# A nanobody against a DUF3347 domain-containing protein

Our target is a DUF3347 domain-containing protein from Prevotellaceae.

Here is its sequence: MKNKIIALSFFLVSVLTANAQQERVSKQLYTSAYKIATDSKEDVNVRKVASFKVDAITYLNTRTLSAIVDTTKQLSNREIAHLNAQLDSMAYYMHEYVNLFTKEYARANKQKRKKQILKIFRDASINHPFYNDPDKNLVLVYFNSEDYLTQFSLDTNWIAALAEVKKKLSE

And here is the starting nanobody, numbered sequentially along the chain: QWQLVESGGGLVQAGGSLRLSCTASGFTISNFPMGWYRQTAGNEREWVAFIGLLGAKHYADSVKGRFTISRDNAKNTVYLQMNSLKPEDTAVYYCAAVRGFDEVASWGQGTPVTVSS

In silico complex, binder last:
């Protein structure tokens, strides 16, 4: 199955570029999150967090591949390498952002603090768009609003958002 | 073994609508991010729409506001509702189950869509 289906990807520019980048950070993070998200023996909340990571990396990859294959732009090899490095960086900071959220939410022992953590992370994600994508459906709702998870945008500049939440948490 | 079968394509006037369906057999679509792609002769497949594991929906800029992806896990089926169709939407439309970062686990056979002016 895998080798036979890859034949289309083998002949595409995006496959060659993606292989160079995806054997690294973004691919490693995707694969790890995907295994957790689809493991029926894992706790449902752990699987939902992992599913968010899969969807976030998928979004980043889709936007990156669309930019690379856009024939109207004719990107250089250096520009393609930059886009793939940016993908890896954003995937890494997304992973760190989500992990920090789950840690800080779990450490909060009062409802007022839990609500504060939720608001800090939701606002930082929504206020720092990366692609300025106008699609309002990019904000995900994992659990009912009474749970520890909050709505994050898939179109987040994870570097800027992480810096903001770290600053807010130190105040 | 693993199969995706697209249906619902055809000929439609500009401004019209079509609903594409993609039914999976041999695997469960809820375990995969699912996508719609399209291809014109001589060009690479272009990503059109995507639905994530948690149901997040993503669209190419050229179709935003006109196309809607959805999923019915009970029927093991993904849909693409295409409204306000333009001649530029003429293509063969493919459904895909995405397994890896840049790897499609399964492609459908394609369903042709022709939008006449």

Every structure and every shift in binding we discuss comes from computation, and none is measured.

## CDR2 and the edges of the interface

Let's begin in the binder's CDR2 loop, with Leu53 to Tyr. The leucine rests against target Ser51 and Val54, and its backbone forms a hydrogen bond with target Asp55. The change is predicted to be very harmful. The mutant cannot be placed reliably on the target, so we can only infer that the ring is too bulky here. The starting design remains our template, the best design so far, on which each mutant is built.

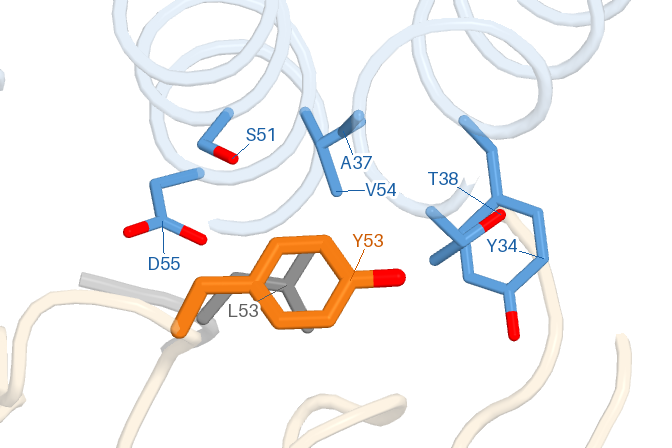
Leu53 to Tyr, laid onto the template's pose, with the old side chain gray, the new one orange, and target residues including Ser51, Val54 and Asp55 blue. Only one of the repeated predictions is pictured each time, with dashes for its possible hydrogen bonds; the text goes by what most predictions agree on, which may be fewer bonds.

Over in CDR1, we have Asn31 to Ser. The asparagine only grazes target Tyr34 and Thr38. Computed binding hardly moves. Serine grazes the same residues, which suggests that neither side chain contributes much, and we keep Asn31.

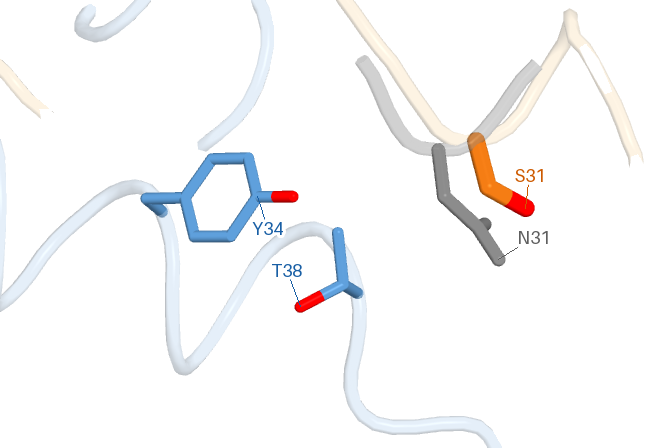
Asn31 to Ser, beside target Tyr34 and Thr38.

Nearby comes Pro33 to Leu, where the proline lightly touches target Tyr30, Tyr34 and Val54. This is computed to be strongly unfavorable. No trustworthy bound structure emerges. Perhaps leucine reaches too far for the space available, and the proline stays.

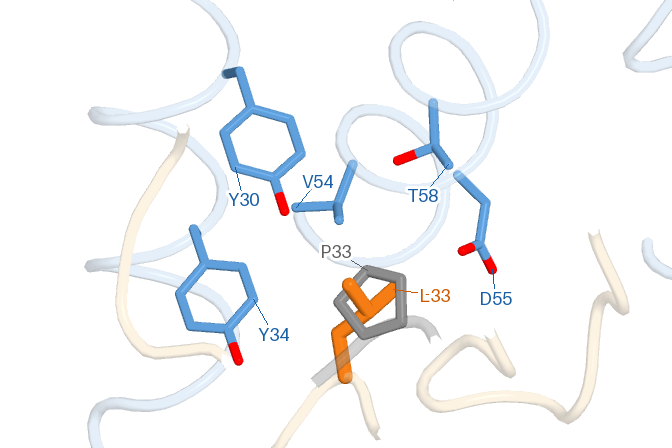
Pro33 to Leu, facing target Tyr30, Tyr34 and Val54.

Now take Asp102 to Leu, in CDR3. The aspartate just brushes target Val15 and Ala18. Computed binding goes down, and the template stands. The mutant's placement is uncertain, and such faint contacts don't explain the loss, though a polar side chain may suit this spot better than a greasy one.

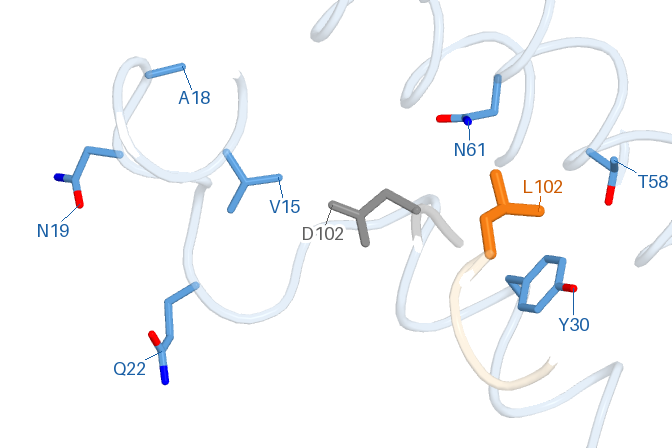
Asp102 to Leu, with target Val15, Ala18 and Asn61 among the residues shown.

## The CDR2 loop around target Asp55

Consider Leu54 to Ala. The leucine lies against target Ser51, Phe52 and Tyr142, with its backbone hydrogen-bonded to target Asp55. Computed binding goes up sharply, and this mutant becomes the template.

Alanine gives up target Phe52 and Tyr142 but keeps the Ser51 contact and the backbone bond. Notice what its neighbors do. Binder Leu53 now reaches target Tyr34, while binder Ala56 settles against target Asp55 and bonds to it through the backbone. The smaller side chain probably lets the loop sit closer, where its backbone amides can better satisfy the aspartate's charged carboxylate.

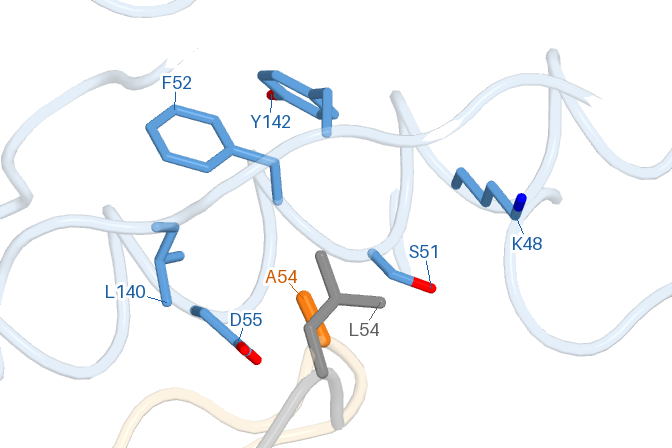
Leu54 to Ala, near target Ser51, Phe52, Asp55 and Tyr142.

What about Gly52 to Ala? The glycine makes only glancing contact with target Asp55. Adding a methyl group is predicted to be very harmful, so glycine remains. We get no dependable complex to inspect. There may be no room for a side chain, or the loop may need a backbone shape that glycine adopts more easily.

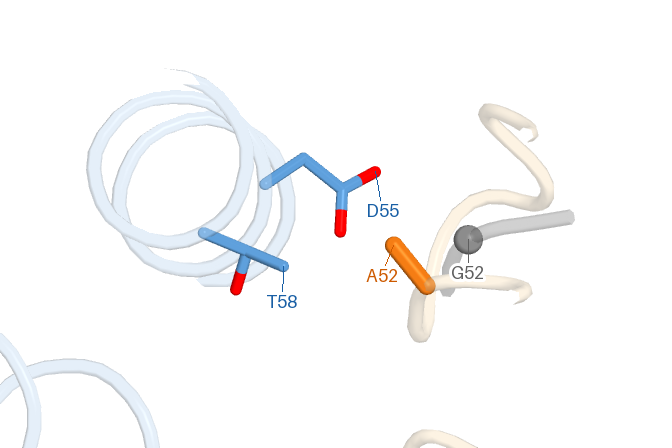
Gly52 to Ala, next to target Asp55 and Thr58.

Next is His58 to Phe. The binder's histidine sits against target Thr58, Tyr59 and Thr62, and hydrogen-bonds to that last threonine. The change is predicted to be harmless, with no real gain, and the template keeps histidine. Phenylalanine holds on to target Thr58 and Tyr59, loses Thr62 and picks up Leu154. Plausibly, the new hydrophobic contact offsets the lost hydrogen bond.

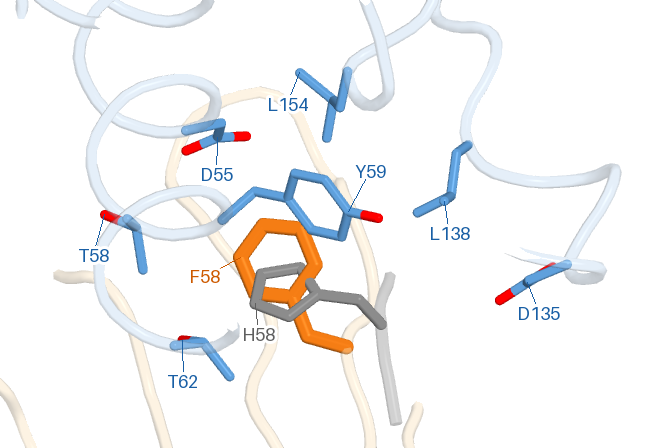
His58 to Phe, among target Thr58, Tyr59, Thr62 and Leu154.

We turn to Ala54 to Tyr. Recall that this alanine touches target Ser51 and bonds through its backbone to target Asp55. Computed binding goes down steeply, and we keep alanine. Tyrosine reaches target Lys48, Ser51 and Tyr142, but the backbone bonds from binder positions 54 and 56 to target Asp55 disappear, and binder Leu53 loses target Tyr34. The ring seems to prop the loop away from the target, at a cost its own contacts cannot repay.

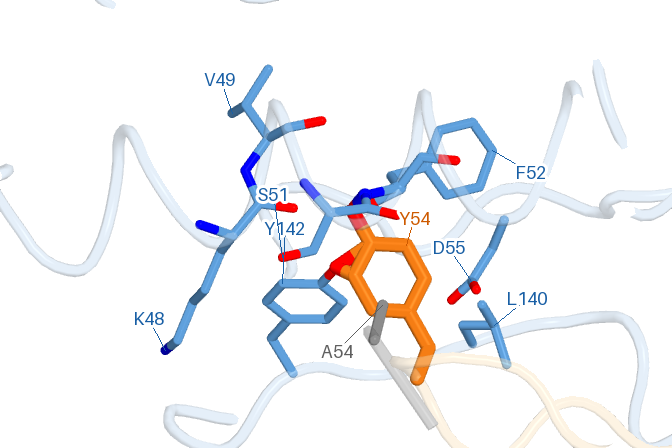
Ala54 to Tyr, with target Lys48, Ser51, Asp55 and Tyr142.

Next door we have Leu53 to His. In this template, the leucine nestles among target Tyr34, Ser51 and Val54, its backbone bonded to target Asp55. The mutant is computed to be highly unfavorable and is set aside. It finds no convincing position on the target. A flat, polar ring is presumably a poor substitute for leucine against this largely nonpolar patch.

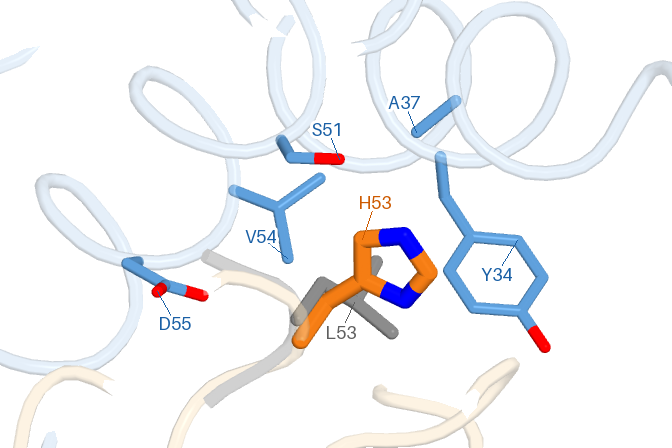
Leu53 to His, laid onto the template's pose beside target Tyr34, Ser51 and Val54.

Now Ala56 to Pro. The alanine contacts target Asp55, Leu140 and Leu154, and its backbone hydrogen-bonds to that aspartate. This change is predicted to be severely harmful, and Ala56 stays.

Proline touches the same residues, but it has no amide hydrogen to donate, and the bond is gone. The whole binder shifts: its Ala54 leaves target Ser51, its His58 meets target Leu138, its Phe101 meets target Arg24, and its Asp102 forms a salt bridge with target Lys27. Those additions apparently cannot make up for disturbing the loop's hold on target Asp55.

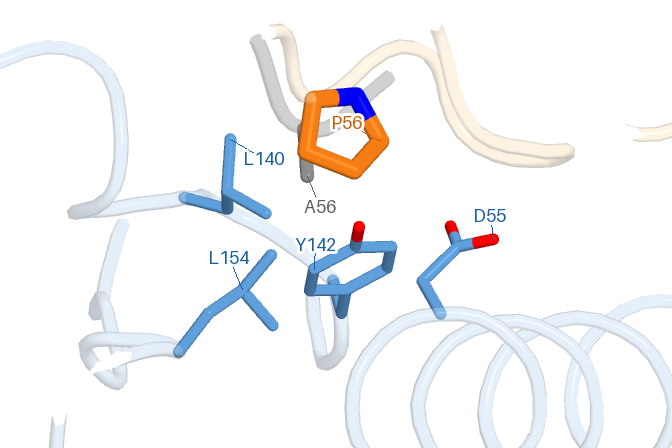
Ala56 to Pro, against target Asp55, Leu140 and Leu154.

Here is a swap between isomers, Leu53 to Ile. Again, leucine touches target Tyr34, Ser51 and Val54 and makes a backbone bond to target Asp55. Computed binding goes down a long way, so the template is unchanged. Isoleucine keeps everything except the contact with target Val54. It branches closer to the backbone, and taken with tyrosine and histidine, it suggests that this site selects for leucine's particular shape.

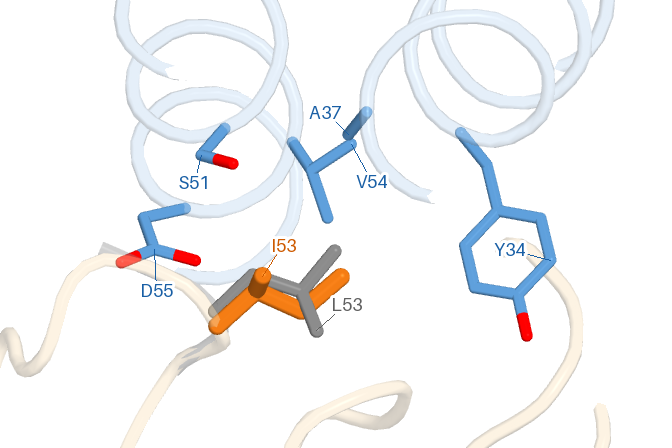
Leu53 to Ile, with target Tyr34, Ser51, Val54 and Asp55.

Further along the loop is Lys57 to Arg. The lysine only skims target Asp135, Asn137 and Leu138. The swap is computed to be neutral, and lysine stays. Arginine carries the same charge and skims the same residues, which probably explains why so little happens.

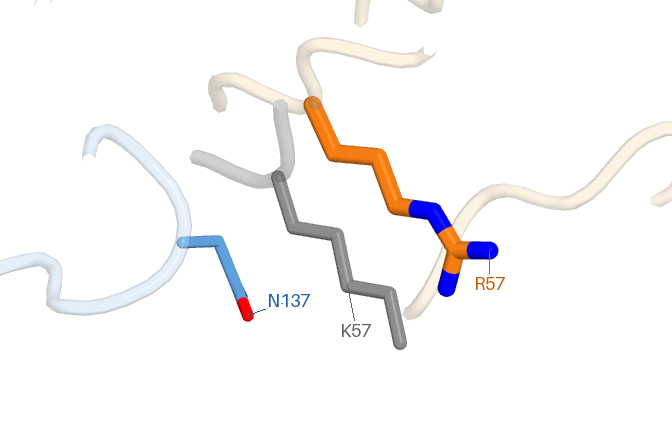
Lys57 to Arg, near target Asn137.

Then comes Ala54 to Val, replacing the alanine that touches target Ser51 and bonds to target Asp55. It is predicted to be very harmful and is not carried forward. With no reliable complex, we have to infer the cause: even valine's short branches may crowd a loop that sits so close to the target.

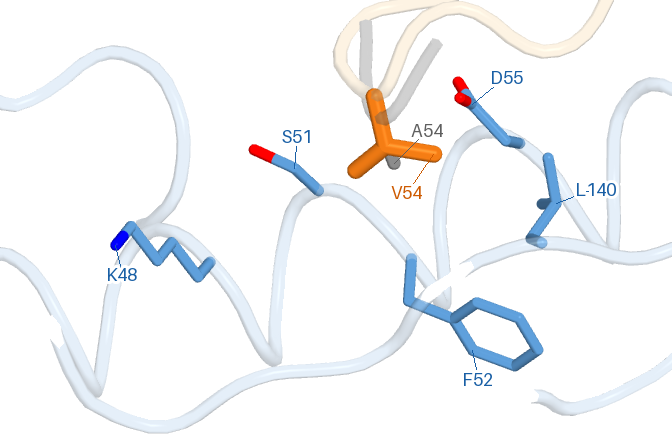
Ala54 to Val, beside target Ser51, Phe52 and Asp55.

## The CDR loops along the target's helices

Let's move to CDR3 and Phe101 to Leu. The ring lies among target Ser26, Lys27, Tyr30, Ile57 and Asn61, all in helices. The change is predicted to be helpful, giving us a new template. Leucine touches exactly the same residues, so the contacts alone don't explain the gain. A smaller, more flexible hydrophobic side chain may simply fit more comfortably.

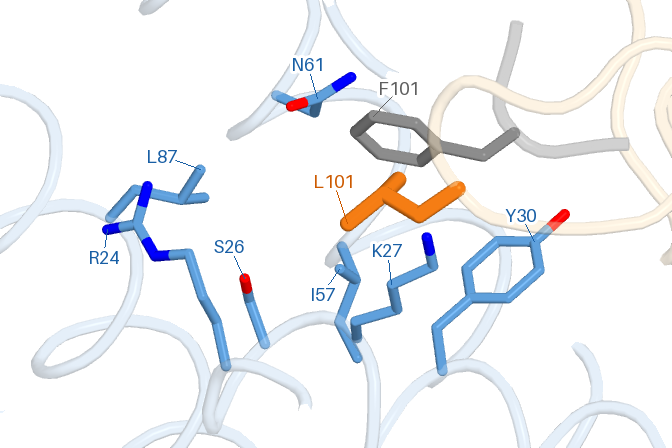
Phe101 to Leu, surrounded by target Ser26, Lys27, Tyr30, Ile57 and Asn61.

In CDR1, we have Pro33 to Val. The proline is still in faint contact with target Tyr30, Tyr34 and Val54. Computed binding goes up, and valine joins the template. Its contacts are also light, now with target Tyr30, Val54 and Thr58, and offer little explanation. Perhaps compact valine fits a space that the longer leucine overfills, although those mutants come from different templates.

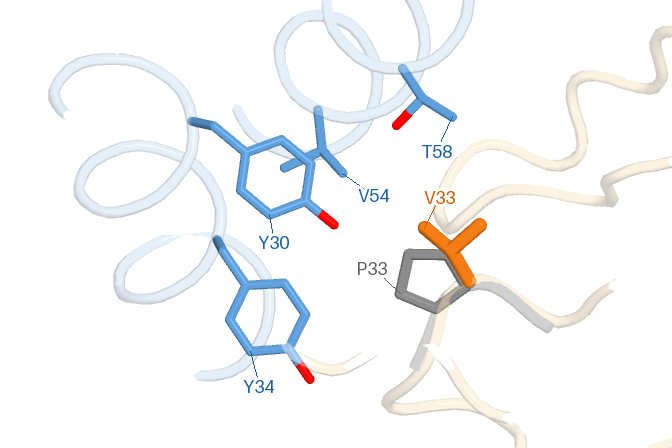
Pro33 to Val, facing target Tyr30, Tyr34, Val54 and Thr58.

Back in CDR2, Ala54 to Leu puts the starting residue into the current template. The alanine still rests on target Ser51 and bonds to target Asp55. The change is computed to be unfavorable, and alanine stays. Leucine keeps those contacts and adds target Phe52, but binder Leu53 loses target Tyr34, and binder Gly55 and Ala56 lose their backbone bonds to target Asp55. Once again, bulk here appears to cost the neighbors their grip.

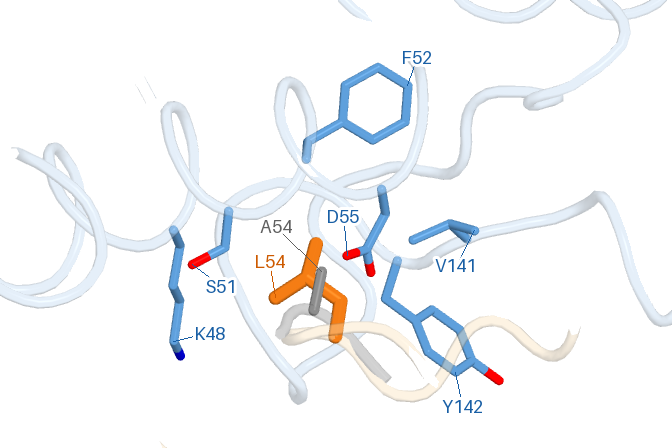
Ala54 to Leu, with target Ser51, Phe52 and Asp55.

## The interface as a whole

The best design overall carries Pro33 to Val, Leu54 to Ala and Phe101 to Leu, and its predicted binding is far better than that of the start.

Here is its sequence: QWQLVESGGGLVQAGGSLRLSCTASGFTISNFVMGWYRQTAGNEREWVAFIGLAGAKHYADSVKGRFTISRDNAKNTVYLQMNSLKPEDTAVYYCAAVRGLDEVASWGQGTPVTVSS

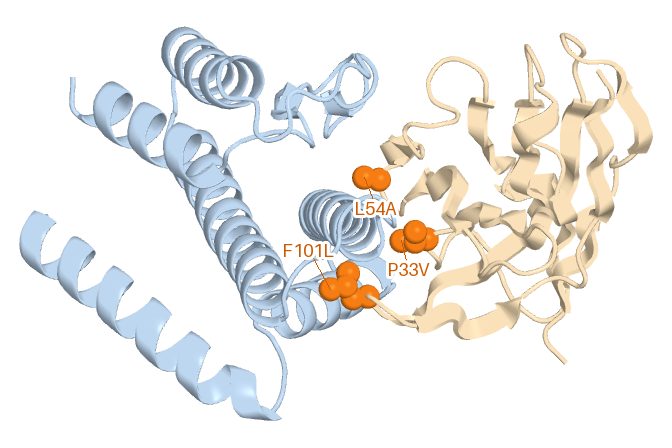
The final complex, with the target pale blue, the binder pale orange, and the side chains that differ from the start as orange spheres.

So what does this target want? The predictions favor a CDR2 loop that sits close, with the backbone of binder residues 53 through 56 hydrogen-bonded to target Asp55. On the binder, that means glycine at 52, a small alanine at 54, an available backbone amide at 56, and leucine at 53 to meet target Tyr34, Ser51 and Val54.

Elsewhere on the binder, they favor leucine over phenylalanine at 101, against the helical patch around target Tyr30 and Ile57, along with compact valine at 33. They prefer aspartate to leucine at 102, where the final model shows a hydrogen bond to target Asn61. Either histidine or phenylalanine serves at binder position 58, and 31 and 57 tolerate the conservative swaps we saw. Binder Trp47 and Phe50 lie against target Thr62, and binder Lys64 pairs with target Asp133 despite the like charge of target Arg63 nearby, but no mutant tests these.

What the predictions disfavor most is disturbing that close fit. On the binder, avoid a side chain at 52, a ring or isoleucine at 53, extra bulk at 54, proline at 56 and leucine at 33.